The starting design is a nanobody (VHH) that sits against a loop and the adjoining helices of its target, the co-chaperone protein HscB homolog. All structures and changes in binding described here are computational predictions, not experimental observations.

Target sequence: MQNYFELFSLTPNFNVDLTLLESAYQQQVSKFHPDKFATHSDQEKSLALQNTSLINTAYDTLKSALLRATYLLELEGVNAFDEKDTQMDMEFLLAQIELREALESIESHQDELALDEFIDQVTGKIKLNIEHITQAFNANNQTQTIKNLVRELKFYEQLNLQAKQLMDEWI

Starting nanobody: QLQLVESGGGLVQAGGSLRLSCTASGSTHDMGWFRQGPGKEREFVAYINYNGDETYYADSVKGRFTISRDNAKNTLYLQMNSLKSEDTAVYYCAALKSLKDPEIVWGKGTRVTVSS

Structure prediction before any mutation:
């Protein structure tokens, strides 16, 4: 199977020009637009839909730092979320617990100012984490570091999504 | 939904021992014990990684408490020796659900009272 980067004429790399990626995505999607298949067979229409689904999945994967890093590890045969992996950072686990409890306290007190500050804090952690992933992909022999950073990024993104959903419910 | 149930709490004299258990309704990743004393915030007690080969303890319990787990039984343990009145608390089990779904799940707690 052709990898997702090849669908967009890109070389596998964590550093992706998102403007170039989006332009390549639009070109691929336009090839399979329903108007171009209006007079084609049902089989040709079905293949166009399958290609559109693949293109969308590839684009969603490559535009997300988390999914892109996870995918690049997968291309190297590495599962970032192997549940039998025993190497965890205990200090990060405790930080996860503290952040979860902070959000629960903010929720129970309906403290909108604290929630806004919490979202800003976690957004900052996401940005710093992505910078560290970038540095690790640019260095040699960093697979375990990248695995840890990807796991942290997944936690931060889930936590930030939860916090933003809570803010939306309050307004 | 993953559930954690603690047991083994009770009343014990200072210097005595208790063993706490926490049974999970399914598999978990890293686990830990926390406690909340009267009028205090919940505090870290002990941590154990997925396969049990890394453990960490709060300074206040080092040398007296031992965390262990049996993944075949989905059960976490805390052996508490040389108990002090300061160890009086509700003890909570916590688990990371999985690496792919990094939710922290808590038990309801089990009360430990250390009498002098």
């Amino acid at each position: 199977m052709q990898n997702y980067f090849e669908l967009f004429s890109l070389t596998p790399n964590f550093n992706v020009d998102l403007t170039l990626l989006e332009s390549a995505y639009q070109q691929q999607v336009s090839k399979f637009h329903p108007d171009k298949f209006a007079t084609h067979s049902d089989q040709e229409k079905s293949l166009a839909l399958q290609n559109t689904s693949l293109i969308n999945t590839a684009y969603d994967t490559l535009k997300s730092a988390l999914l892109r890093a996870t995918y690049l590890l997968e291309l190297e045969g590495v599962n970032a979320f192997d549940e039998k992996d025993t190497q965890m950072d205990m200090e990060f686990l405790l930080a996860q617990i503290e952040l979860r409890e902070a959000l629960e306290s903010i929720e129970s007190h309906q403290d909108e100012l604290a929630l806004d500050e919490f979202i800003d804090q976690v957004t900052g952690k996401i940005k710093l984490n992505i910078e560290h992933i970038t540095q690790a992909f640019n260095a040699n022999n960093q697979t375990q570091t990248i695995k840890n950073l990807v796991r942290e990024l997944k936690f931060y993104e889930q936590l930030n999504l939860q916090a933003k959903q809570l803010m939306d419910e309050w307004i | 939904q993953l559930q954690l149930v603690e047991s083994g709490g009770g009343l014990v004299q200072a210097g005595g021992s208790l063993r706490l258990s926490c049974t999970a309704s399914g598999s978990t990743h890293d686990m830990g014990w926390f406690r909340q004393g009267p009028g205090k915030e919940r505090e870290f007690v002990a941590y154990i990684n997925y396969n049990g080969d890394e453990t960490y303890y709060a300074d206040s319990v080092k040398g007296r408490f031992t965390i262990s787990r049996d993944n075949a039984k989905n059960t976490l343990y805390l052996q508490m020796n040389s108990l002090k009145s300061e160890d009086t608390a509700v003890y909570y089990c916590a688990a990371l659900k999985s690496l792919k779904d990094p939710e922290i799940v808590w038990g309801k707690g089990t009360r430990v009272t250390v009498s002098s």

Residues are numbered sequentially along each chain, not by an antibody convention. The binder's His29, Tyr50, Asn51, Leu99 and Lys100 meet the target loop running from Phe81 to Met88. Its Phe34, Phe44, Tyr47, Tyr56, Ile104 and Trp106 cover a hydrophobic helical face formed by target Met90, Leu93, Leu94 and Ile97. Binder Arg42 forms a salt bridge with target Glu101, and binder Pro102 rests on target Phe155 and Gln158. Each variant is made from the best design so far, called the baseline, and compared with it.

The first variant, Y56I+S98N, replaces a tyrosine that lies against target Met90 and a serine that grazes target Glu83. It is a poorer predicted binder than the baseline. The nanobody cannot be placed with confidence, so there are no reliable new contacts. Losing the ring beside Met90 may matter, but the two edits are not separated.

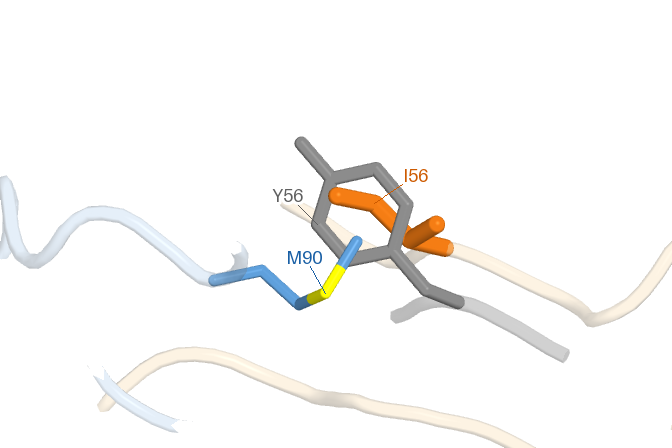
Y56I beside target Met90, with the old side chain in gray, the new one in orange and the target in blue. The close-ups each come from a single predicted structure, whose polar contacts are dashed; the text follows the consensus of the predictions, so the two can differ.

H29Y changes a histidine that hydrogen-bonds to the backbone of target Glu83 and Asp85 and contacts Glu83 and Met88. The result is a far poorer predicted binder, again without a dependable pose. The larger ring may be awkward to fit against the loop in this design, although no contacts are available to confirm that.

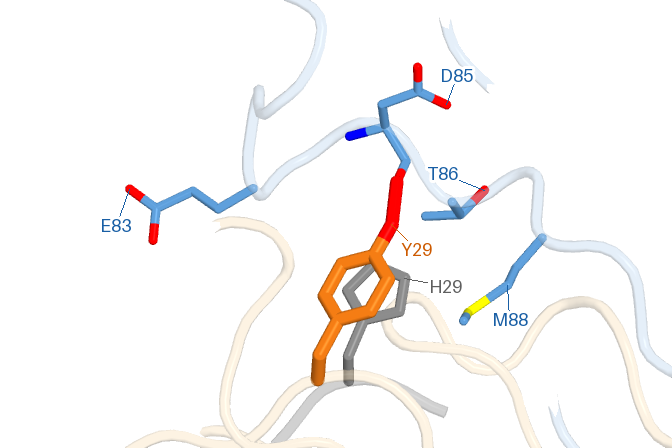
H29Y with target Glu83, Asp85, Thr86 and Met88.

Y50W enlarges an aromatic residue that leans on target Lys84. Predicted binding is essentially unchanged. Trp50 keeps Lys84 and adds target Thr86, but binder Asn51 loses Thr86, His29 loses its bond to target Asp85, and Asp30 leaves target Leu93. The gain and losses may cancel, and the edit is not kept.

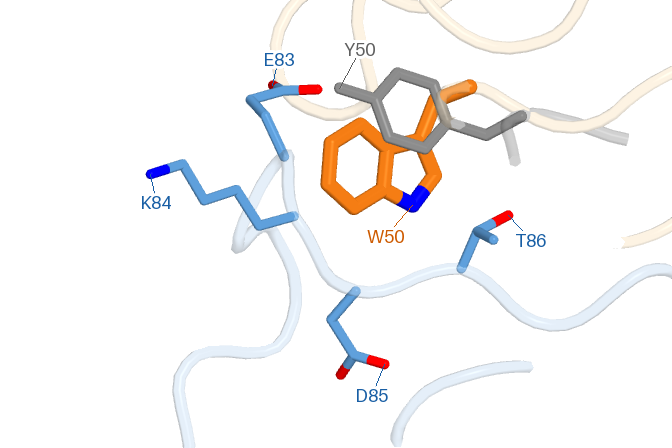
Y50W along target residues Glu83 to Thr86.

D30K+L99H reverses a charge next to target Met88 and Leu93 and replaces a leucine that contacts target Phe81, Glu83, Met88 and Arg151, its backbone bonding to Glu83. This variant is a much poorer predicted binder, and its placement is uncertain. A polar ring in the leucine's niche or a long cation near Met88 could each be responsible.

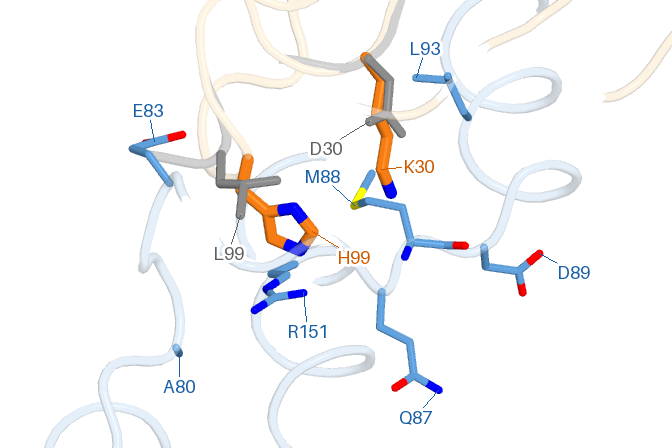
D30K+L99H laid onto the baseline's pose, with target residues including Glu83, Met88, Leu93 and Arg151.

E54L puts a hydrophobic side chain in place of a glutamate that only brushes target Met88. It is neither a better nor a poorer predicted binder. Leu54 finds no stable partner, and binder Asp30 loses target Leu93. The position seems too peripheral for added hydrophobicity to help, and the baseline stands.

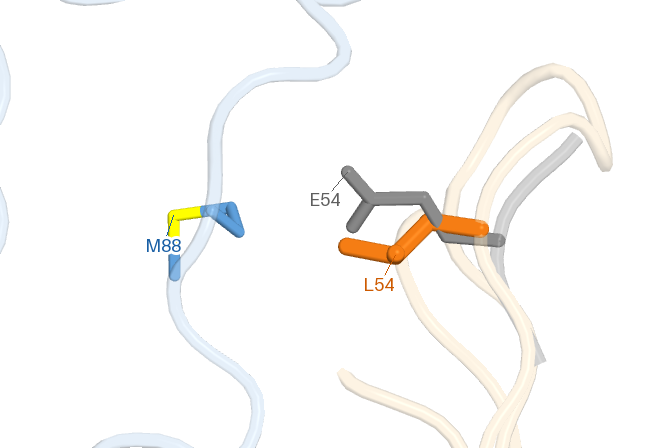
E54L near target Met88.

D30G removes the side chain that rests on target Met88 and Leu93. This makes a poorer predicted binder. Gly30 has no lasting contact with the target, although binder Phe44 picks up target Met90. Lost packing is a likely cause, perhaps along with the extra backbone flexibility of glycine.

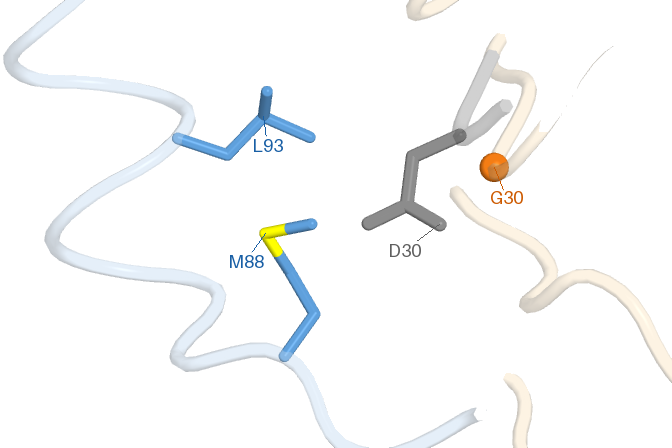
D30G with target Met88 and Leu93.

Y47M exchanges a tyrosine lying on target Met90 and Leu93 for a flexible, nonpolar side chain. The variant is a far better predicted binder and becomes the baseline. Met47 contacts target Met88 and Leu93, while binder Asn49 and Tyr56 now also reach Met88, and Tyr50 reaches target Thr86. The slimmer methionine probably lets this whole side of the nanobody settle closer to the loop.

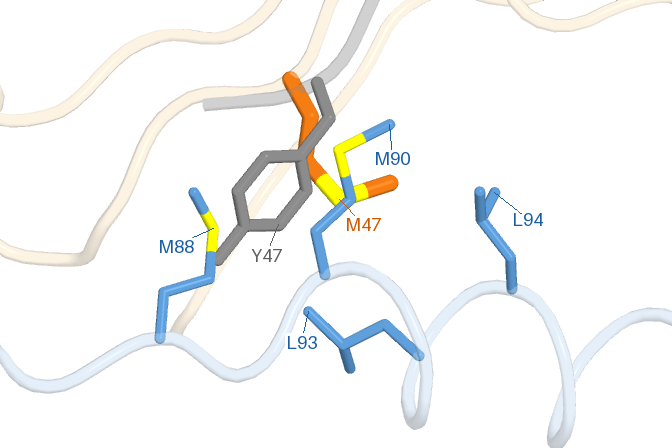
Y47M among target Met88, Met90, Leu93 and Leu94.

K100E reverses the charge of a residue that touches target Phe81 and hydrogen-bonds through its backbone to target Glu83 and Lys154. It gives a better predicted binder and is carried forward with Y47M. Glu100 keeps the same contacts. Elsewhere, binder Met47 shifts from target Met88 to Met90 and Leu94, and Leu96 gains target Phe155, while Asp30 and Asn49 each lose a loop contact. An acid may suit the neighborhood of target Lys154 better than another lysine does.

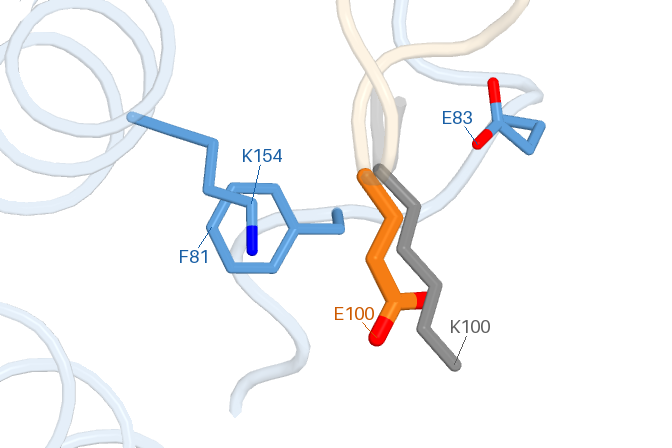
K100E with target Phe81, Glu83 and Lys154.

N51D turns an amide resting on target Thr86 into an acid of similar shape. The variant is about as good a predicted binder as the baseline, which is retained. Asp51 touches Thr86 just as before, suggesting that this contact depends little on charge.

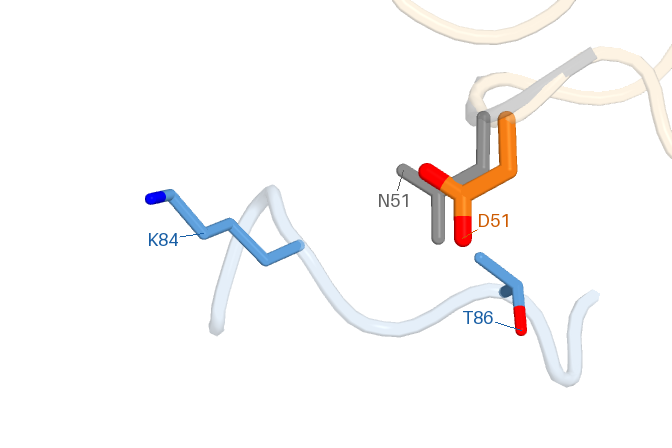
N51D beside target Lys84 and Thr86.

H29Y+D101E alters the histidine bonded to the backbone of target Glu83 and Asp85 and lengthens an aspartate that hydrogen-bonds to target Gln158. Together the edits yield a poorer predicted binder. Here Tyr29 preserves the histidine's contacts, whereas the binder's new Glu101 has no steady partner, and Met47 slips from target Met90 and Leu94 to Met88. The missing Gln158 bond is a plausible cause, though the tyrosine may contribute.

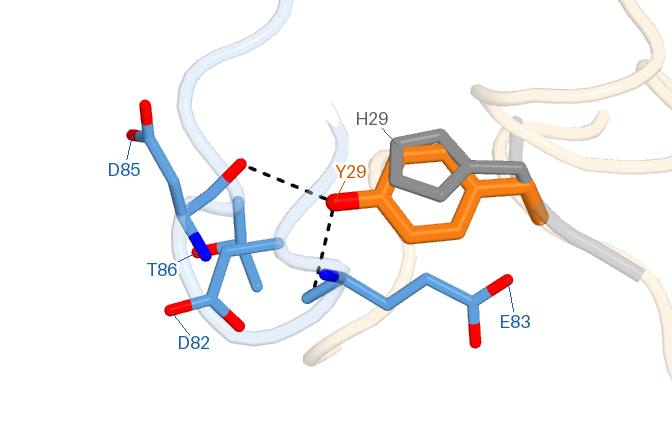
H29Y with target Asp82, Glu83, Asp85 and Thr86.

D101I replaces the same aspartate, the partner of target Gln158, with a branched hydrocarbon. This too is a poorer predicted binder. Ile101 makes no persistent contact, binder Leu96 loses target Phe155, and Met47 again moves back to target Met88. An isoleucine side chain cannot hydrogen-bond, and losing that tether may alter how the nanobody sits.

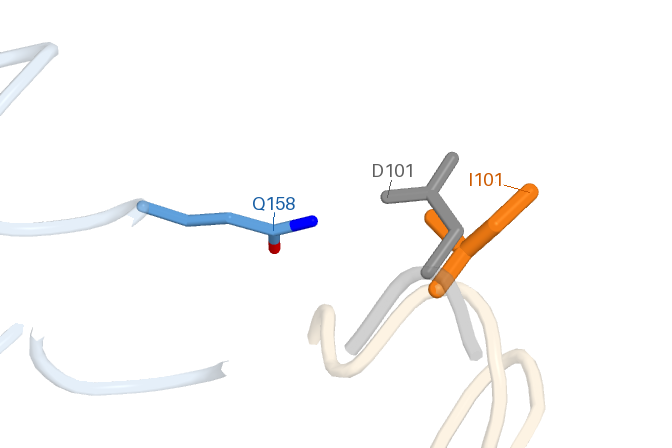
D101I near target Gln158.

D30N neutralizes an aspartate that, in this baseline, touches target Leu93. The variant is a comparable predicted binder and is not adopted. Asn30 maintains the contact. Taken with the glycine variant, this suggests that a small side chain is useful here but its negative charge is dispensable.

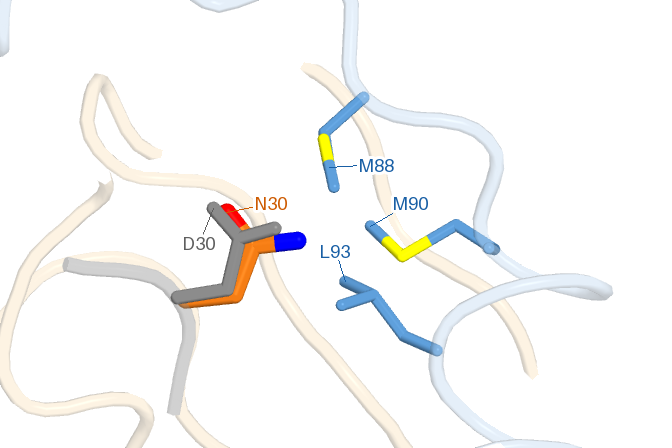
D30N with target Met88, Met90 and Leu93.

N49S shortens an asparagine in only marginal contact with target Thr86. The outcome is a poorer predicted binder. Ser49 lies against target Met88, as do binder Asp30 and Met47, and Glu54 bonds to the Met88 backbone. However, Met47 gives up target Met90 and Leu94, and Leu96 gives up target Phe155. The added loop contacts apparently do not make up for reduced packing on the helices.

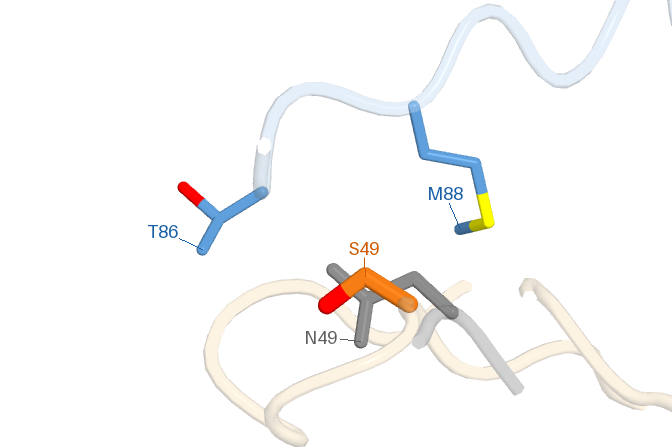
N49S beside target Thr86 and Met88.

P102M+I104L changes a proline seated on target Lys154, Phe155 and Gln158 and an isoleucine on target Ile97 and Arg100. The pair makes a far poorer predicted binder. Met102 trades all the proline's partners for target Phe92, and Leu104 holds only Ile97. Proline's rigid ring may help shape this binder loop, but the effect cannot be assigned to either edit alone.

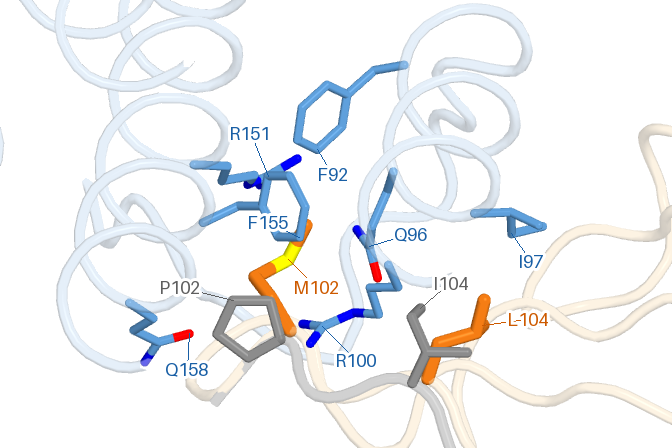
P102M+I104L with target residues including Phe92, Ile97, Arg100, Phe155 and Gln158.

D101S substitutes a small hydroxyl side chain for the aspartate bonded to target Gln158. It is a poorer predicted binder than the baseline. Ser101 does not engage the target consistently, and the contacts of binder Met47 with target Leu94 and of Leu96 with target Phe155 disappear. Polarity alone seems insufficient, perhaps because serine is too short to reach Gln158.

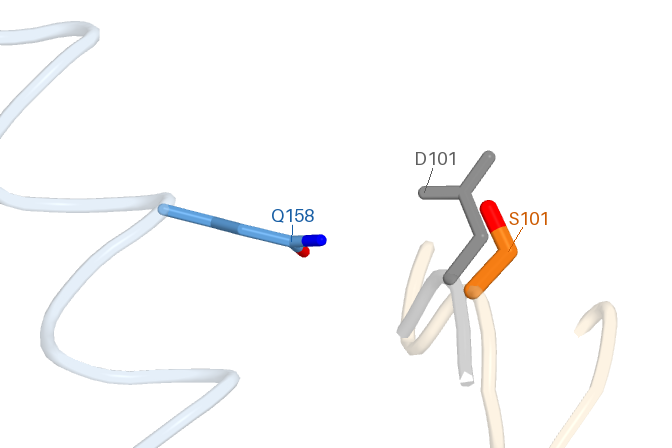
D101S near target Gln158.

H29N+Y50S replaces two rings facing the target loop: the histidine bonded to the backbone of Glu83 and Asp85, and the tyrosine against Lys84. This variant is a better predicted binder, and both edits join the baseline. Asn29 hydrogen-bonds to Glu83, while Ser50 only skims the loop. Binder Asp30 and Met47 regain target Met88, and Asn49 bonds to the backbone of target Thr86. Smaller residues may let the loop approach without sacrificing helix contacts, though the share of each edit is unknown.

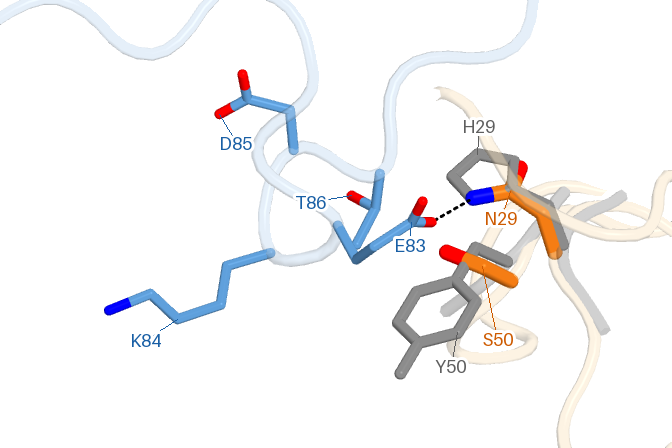
H29N+Y50S along target residues Glu83 to Thr86.

D101S is now made in the new baseline, where the aspartate still bonds to target Gln158. This time it produces a far poorer predicted binder. Ser101 again lacks a stable contact. Despite some gains elsewhere, binder Met47, Leu96 and Ile104 lose target Leu94, Phe155 and Gln96, respectively. The repeated pattern suggests that the aspartate's bond supports packing well beyond its own position.

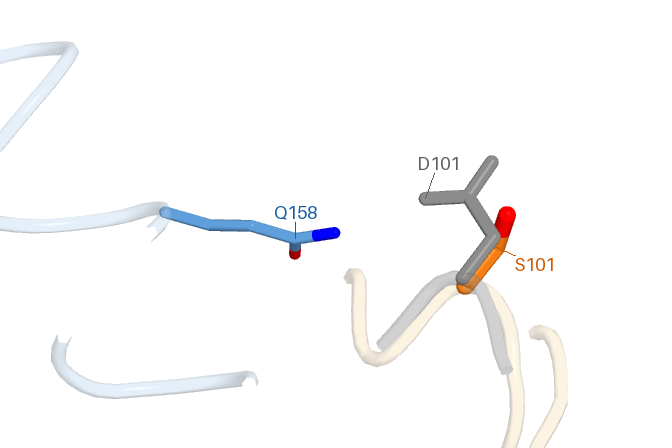
D101S shown with target Gln158.

N49L places a similarly sized nonpolar residue where the asparagine now bonds to the backbone of target Thr86 and touches Met88. The variant is a much poorer predicted binder. Leu49 scarcely reaches Thr86, binder Asp30 and Met47 lose Met88, and Met47 also loses target Leu94. The amide probably helps hold the loop in place through a bond that leucine cannot supply.

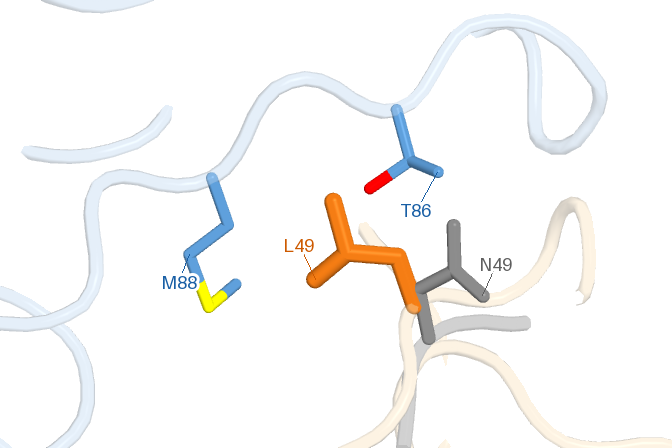
N49L beside target Thr86 and Met88.

The best design overall carries H29N+Y47M+Y50S+K100E. It is a far better predicted binder than the starting nanobody, and its interface is modelled with confidence.

Final nanobody: QLQLVESGGGLVQAGGSLRLSCTASGSTNDMGWFRQGPGKEREFVAMINSNGDETYYADSVKGRFTISRDNAKNTLYLQMNSLKSEDTAVYYCAALKSLEDPEIVWGKGTRVTVSS

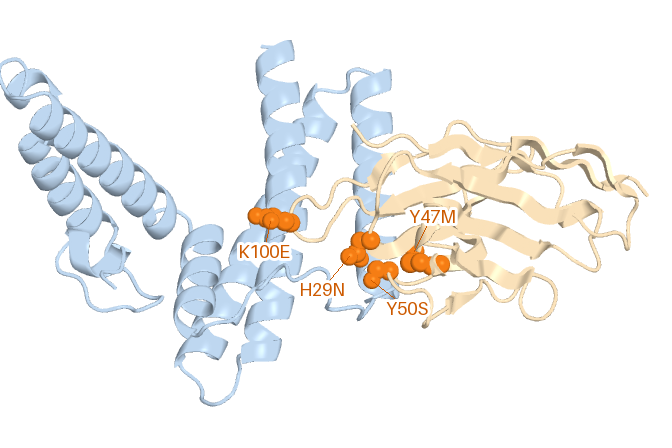
The final complex, with the target in pale blue, the binder in pale orange and the side chains that differ from the start as orange spheres.

Against this target, the predictions favor a binder that covers Met88 and the hydrophobic helical face of Met90, Leu93, Leu94 and Ile97 at the same time. A flexible methionine at binder position 47 gives the largest predicted gain, amid the aromatic side chains of Phe34, Phe44, Tyr56 and Trp106. Binder Leu96, Leu99, Pro102 and Ile104 extend the packing to target Phe81, Arg100 and Phe155, and binder Arg42 pairs with target Glu101.

Around that core, the predictions favor compact polar side chains: Asn49 for the backbone of target Thr86, Asp101 for target Gln158, and Asn29 together with Ser50 along the target loop. Glutamate is preferred to lysine at binder position 100, while aspartate and asparagine serve about equally at 30 and 51. Extra bulk at 50 or hydrophobicity at 54 brings no predicted benefit. The predictions argue against tyrosine at 29, glycine at 30, and replacing Asn49 or Asp101. They also disfavor Y56I+S98N, D30K+L99H and P102M+I104L, although those edits are known only as pairs.